The target is a DUF2442 domain-containing protein from Pseudomonadota.

Target sequence: MNHTITECRAEGNYTLWLRFDDGLEGRVYLGDLVSTMSYSAISDEATFSRVAIDPVSNAVTWGGGINLDPELLYRDLATKSQAALH

Starting minibinder, 83 residues: DVERRIRFAERMFKNHLRNMKTNFIQTIREIRRLIRAGMDVRRLRRREARVKRNYPRDKVAFKIDSKQHLKNLKRKLRRAARQ

Backbone model:
Amino acid sequence: MNHTITECRAEGNYTLWLRFDDGLEGRVYLGDLVSTMSYSAISDEATFSRVAIDPVSNAVTWGGGINLDPELLYRDLATKSQAALH
Amino acid sequence: DVERRIRFAERMFKNHLRNMKTNFIQTIREIRRLIRAGMDVRRLRRREARVKRNYPRDKVAFKIDSKQHLKNLKRKLRRAARQ
Repeated sequence: MNHTITECRAEGNYTLWLRFDDGLEGRVYLGDLVSTMSYSAISDEATFSRVAIDPVSNAVTWGGGINLDPELLYRDLATKSQAALH
Repeated sequence: DVERRIRFAERMFKNHLRNMKTNFIQTIREIRRLIRAGMDVRRLRRREARVKRNYPRDKVAFKIDSKQHLKNLKRKLRRAARQ
């Protein structure tokens, strides 16, 4: 069963706030990615702010072939939440 | 967490590579479907040839770029963590 993103918004410093259908929520940092040539299109703050949830795939997208898989985002967020418990 | 950030980048790059392959396959299938339907066959065959030529070039370019970026990211984050 795949997790579904229900809310997504851009915050400063290349950070997305996300909420999933199971209630998991938090922040995912994308700054390590945006310095690559493949993701450089979203390094512009105005462009980064126009993030959306694709209604068909549920991917986080900026168009132009840059899509983030909700399961990878969920895994990162869940891993960070578990590390914080220790 | 240095290792979490590295793993996230690795997974995102692998996923991007997978998406490039899926997009290539779907593009070729649609072109061939239109050719079978008799639509603009000469132009579509030229497009098919172009897509088949560009995909392996673009794949190699992405692999080189992402590998170098991961190496640089690992060095940067691990150095910062020791200070």

The target's site combines a hydrophobic patch (V28, L30, L33, Y39, L68, L72, L73), charged residues (D32, D69, R75, D76, K80) and the stretch from S35 to S38. The binder meets it with two helices. All structures and binding outcomes here are computed rather than measured. Each round edits the incumbent, the best binder so far.

## Round 1: R5I

When you put R5I into the binder, predicted affinity falls sharply. In the first helix, R5 lies against target Y29 and forms a salt bridge with target D32. Isoleucine cannot pair with that carboxylate, which may be why no reliable binding pose emerges. The starting design stays.

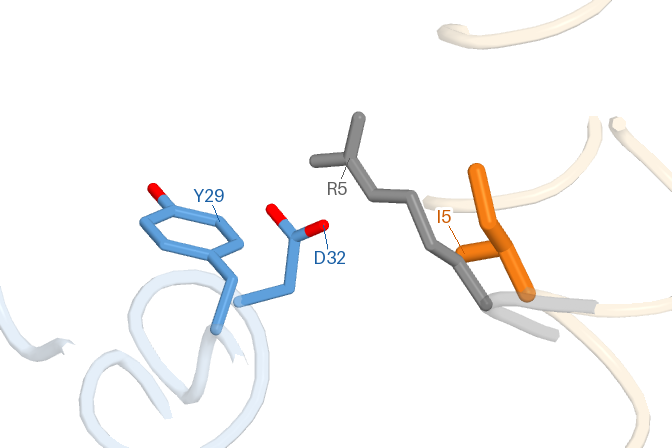
R5I beside target Y29 and D32, with the old side chain gray, the new one orange and target residues blue. Dashes in these pictures mark polar contacts in a single prediction; the discussion ignores those that don't recur across predictions.

## Round 2: R11F

As a result of R11F, predicted affinity decreases. Phenylalanine keeps this first-helix position against target L72 and R75 and removes a like charge near the latter. Binder R18 gains a salt bridge to target D69, while binder M12 loses target L73. These contacts do not clearly explain the decline. R11 is retained.

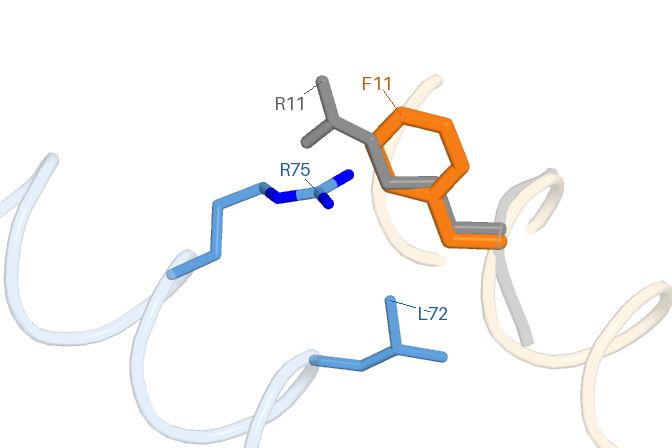
R11F beside target L72 and R75.

## Round 3: R4K and D65Q

In the prediction, R4K with D65Q seems to hurt binding. Binder R4 forms a salt bridge with target D76 and touches target T79 and K80, while second-helix D65 rests on target M37. The variant cannot be placed confidently. Lysine's shorter reach or the lost negative charge could be responsible, and neither edit is kept.

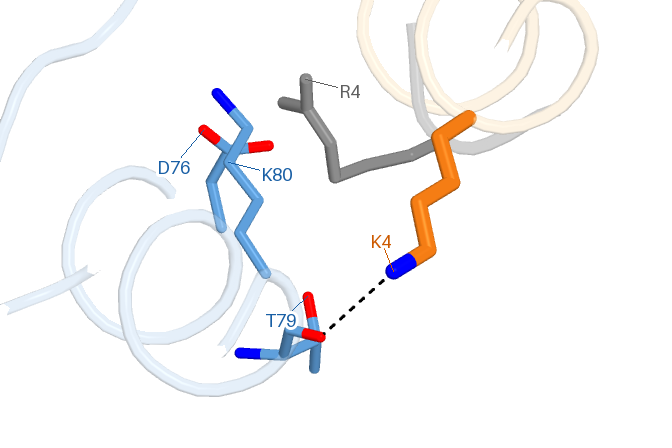
R4K beside target D76, T79 and K80.

## Round 4: R5E

If R5E is engineered into the binder, the target is expected to find it a far looser partner. The edit puts an acid where arginine pairs with target D32, and the pose becomes uncertain. Together with R5I, this suggests that the salt bridge matters. R5 stays.

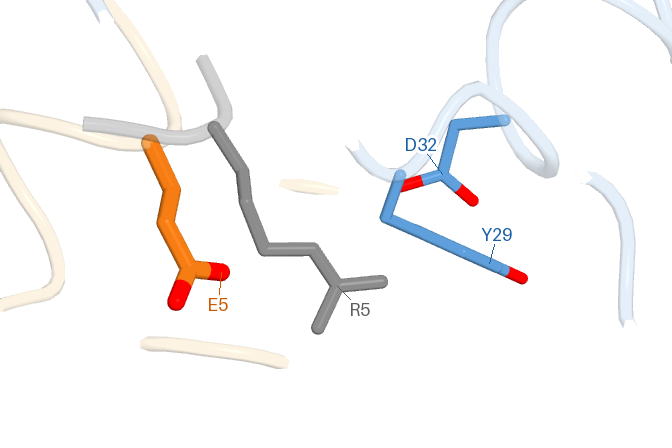
R5E beside target Y29 and D32.

## Round 5: R11E

Carrying R11E, the design is predicted to bind about as well as the incumbent. Glutamate still touches target L72 and replaces the like-charge pairing with target R75 by a salt bridge, for no clear net benefit. Since phenylalanine fares worse, this position may prefer a polar side chain of either charge. The edit is not carried forward.

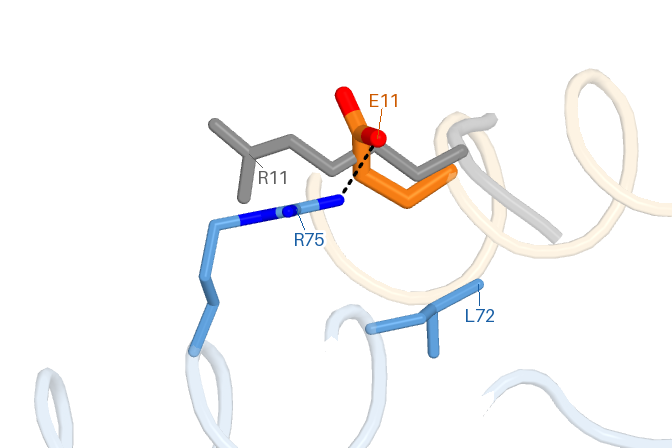
R11E beside target L72 and R75.

## Round 6: M12R and F62M

M12R with F62M is computed to be strongly unfavorable. First-helix M12 sits among target L33, L68, L72 and L73, and second-helix F62 touches target S38. The variant has no dependable pose. Burying a charge among leucines is a plausible cause, though F62M may contribute. Both edits are dropped.

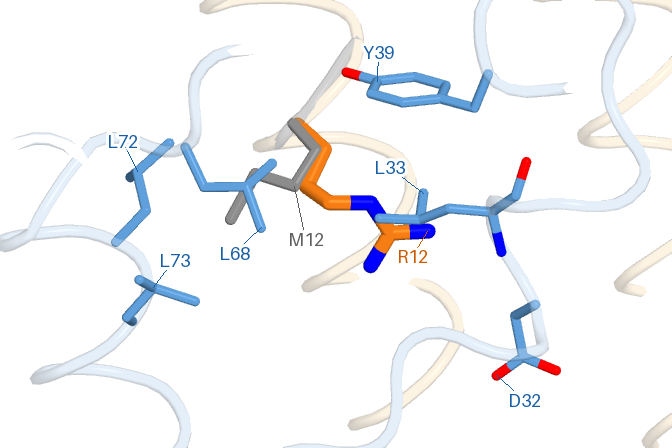
M12R laid onto the earlier design's pose, with target D32, L33, Y39, L68, L72 and L73.

## Round 7: F13L and K76R

When you put F13L and K76R into the binder, modelled affinity rises. In the first helix, leucine keeps phenylalanine's contacts with target L33 and Y39 but not T36. In the second, R76 grazes target D32, whereas lysine has no steady partner. Binder H16 also gains a hydrogen bond to target S38. A smaller hydrophobe may seat better, but the edits cannot be judged separately. This variant becomes the incumbent.

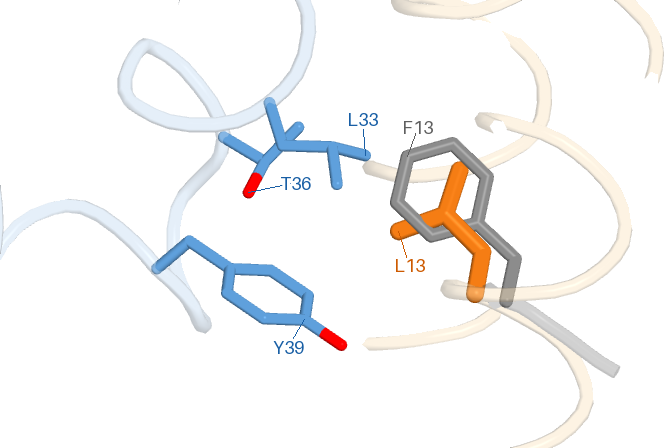
F13L beside target L33, T36 and Y39.

## Round 8: R4Y and H69W

As a result of R4Y and H69W, predicted affinity drops steeply. Second-helix H69 hydrogen-bonds to the target's S35 and D32 backbone, an arrangement tryptophan may be too bulky to keep. Tyrosine cannot replace binder R4's salt bridge to target D76. Either change could explain why no reliable pose is found, and the incumbent stands.

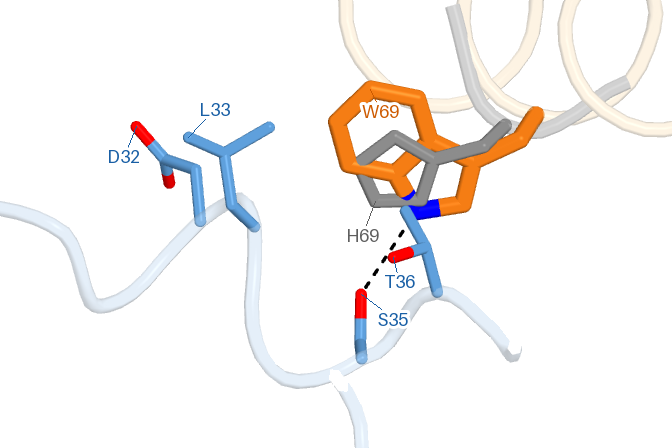
H69W beside target D32, L33, S35 and T36.

## Round 9: H69Q

H69Q seems binding-neutral in the prediction. Glutamine stays against target T36 but loses both of histidine's hydrogen bonds. Binder H16 also leaves target S38, while binder M12 regains target L73. The lost bonds may be dispensable or offset by that packing. The incumbent keeps H69.

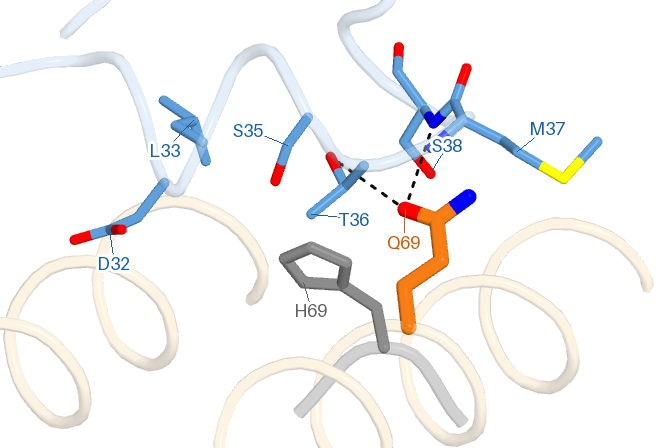
H69Q beside target D32, L33, S35, T36, M37 and S38.

## Round 10: F8E and N15D

If F8E and N15D are engineered into the first helix, the target is expected to find the binder a much looser partner. Binder F8 covers target V28, L30, L73 and D76, whereas glutamate makes no lasting contact and the pose changes. Binder N15 rests on target L72, but aspartate only brushes it and target R75. Losing the ring from the hydrophobic patch probably matters, although that edit is not tested alone. Both are discarded.

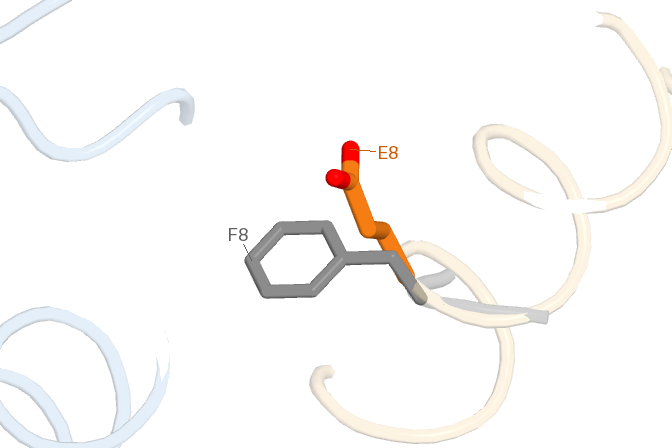
F8E with the old binder laid onto the new pose and no target residue close enough to draw.

## Round 11: M12T

Carrying M12T, the design is predicted to bind more strongly than the incumbent. Methionine reaches target L33, L68 and L72, while the shorter threonine sits against target L33 and Y39. Binder N15 gains a hydrogen bond to target D69, and binder A61 meets target M37. The smaller side chain may let both helices settle more closely. M12T is carried forward.

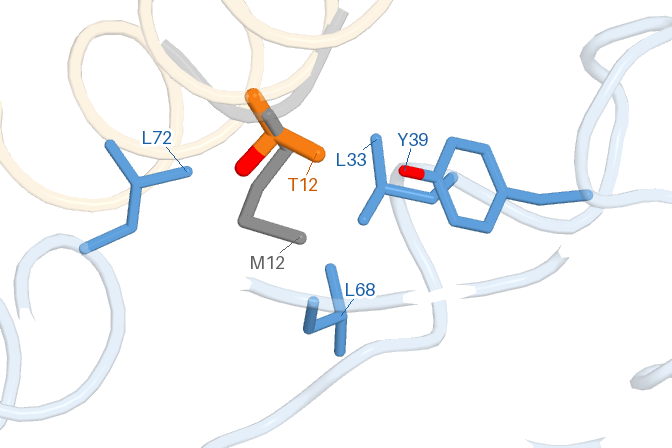
M12T beside target L33, Y39, L68 and L72.

## Round 12: D65N and H69F

D65N with H69F is computed to be unfavorable. Binder D65 now hydrogen-bonds to the backbone of target M37, a residue asparagine hardly reaches. Phenylalanine lies against target D32 and T36 but cannot make histidine's hydrogen bonds. Binder L13 and A61 lose packing as well. Weaker polar anchoring of the second helix may explain the result, and neither edit is kept.

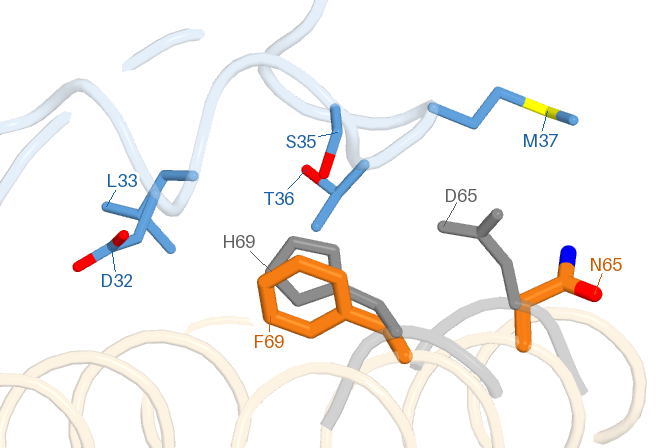
H69F and D65N beside target D32, L33, S35, T36 and M37.

## Round 13: T12M and D65N

When you put T12M and D65N into the binder, predicted affinity falls. Methionine regains target L68 and L72, but binder N15 and H16 lose their hydrogen bonds to target D69 and S38. Asparagine again gives up the bond to the target's M37 backbone. The decline agrees with round 11's preference for threonine, leaving D65N's share unknown. The incumbent is unchanged.

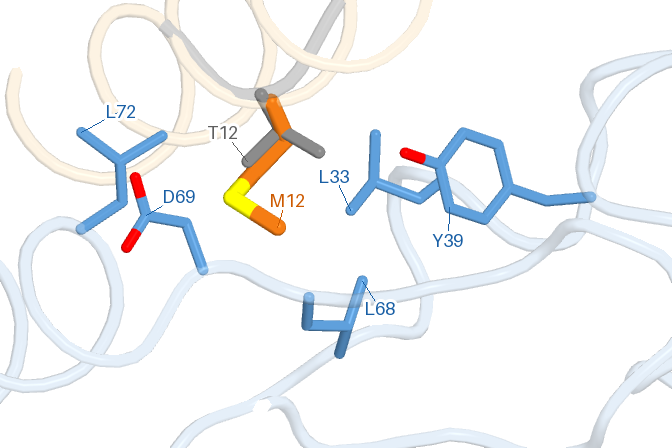
T12M beside target L33, Y39, L68, D69 and L72.

## Round 14: N15S and D65H

With N15S and D65H, modelled affinity roughly holds. Serine loses asparagine's hydrogen bond to target D69 and only skims target L72. Histidine stays against target M37 without the backbone bond. Binder R11 gains contact with target L72, which may partly compensate. The pair is not adopted.

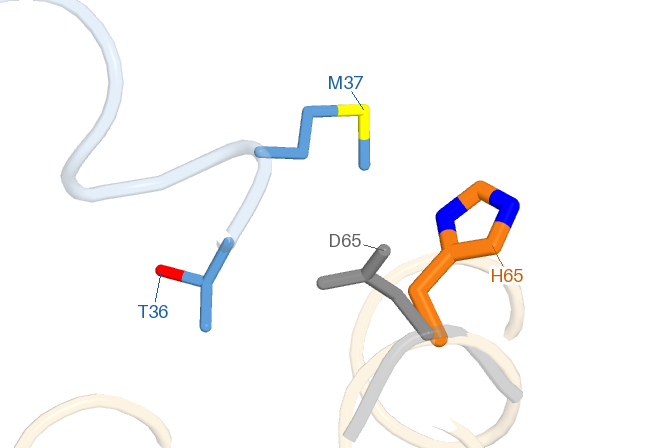
D65H beside target T36 and M37.

## Round 15: N15S and F62H

In the prediction, N15S with F62H seems to help binding. Serine again makes only glancing contact with target D69 and L72. Histidine hydrogen-bonds to target S38, which phenylalanine merely touches. Binder H16 loses its own bond to that serine and gains contact with target Y39. Round 14 hints that F62H supplies the gain by giving the hydroxyl a polar partner, but neither edit is isolated. Both enter the incumbent.

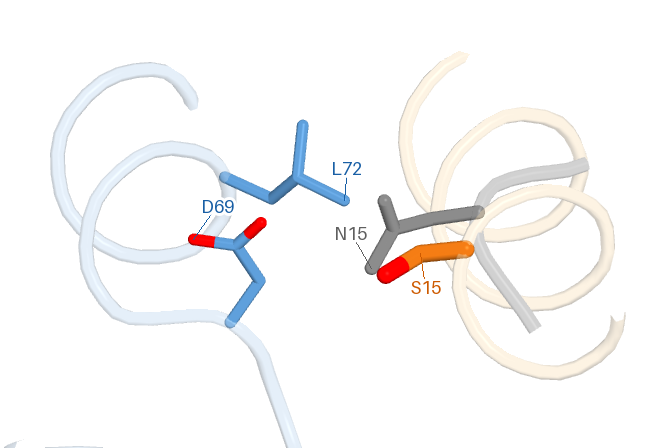
N15S beside target D69 and L72.

## Round 16: N19S and A61S

If N19S and A61S are engineered into the binder, the target is expected to find it an essentially unchanged partner. First-helix position 19 scarcely reaches target N67 with either side chain, and second-helix position 61 keeps its contact with target M37. The hydroxyls appear to add nothing, and the incumbent stays.

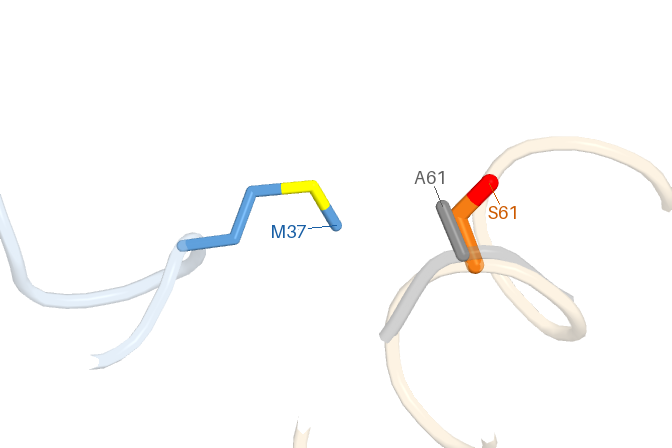
A61S beside target M37.

## The final design

The best design comes from round 15. It carries M12T, F13L, N15S, F62H and K76R, and is predicted to bind far better than the start, with a confidently modelled interface.

Final sequence: DVERRIRFAERTLKSHLRNMKTNFIQTIREIRRLIRAGMDVRRLRRREARVKRNYPRDKVAHKIDSKQHLKNLKRRLRRAARQ

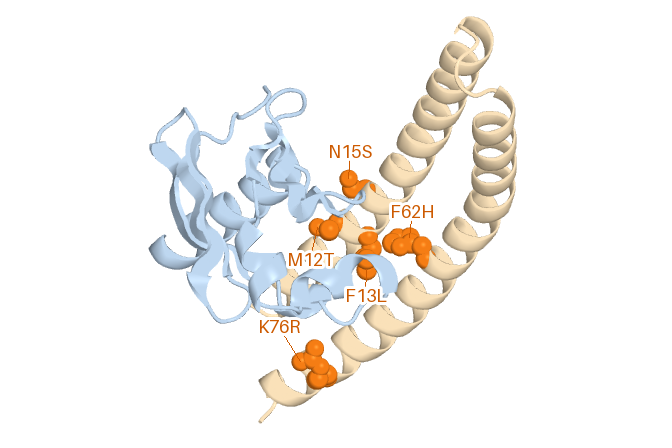
The final complex, with the target pale blue, the binder pale orange and side chains that differ from the start as orange spheres.

## What the target wants

The predictions favor a hydrophobic center flanked by arginines that meet the target's aspartates. Binder F8 covers target V28, L30, L72 and L73, while the modestly sized binder T12 and L13 fit against target L33 and Y39. Binder R5 and R76 pair with target D32, and binder R4 with target D76. Single edits support R5 and T12 most directly.

Along the second helix, the favored side chains are polar: H62 for target S38, D65 for the target's M37 backbone, and H69 for the target's S35 and D32 backbone. Glutamine is tolerated at binder position 69, as is glutamate at 11.

The predictions argue against replacing binder R5 or putting phenylalanine at 11. Paired edits also caution, less decisively, against charge at binder positions 8 and 12, replacing R4, amides at 65 and large hydrophobic rings at 69.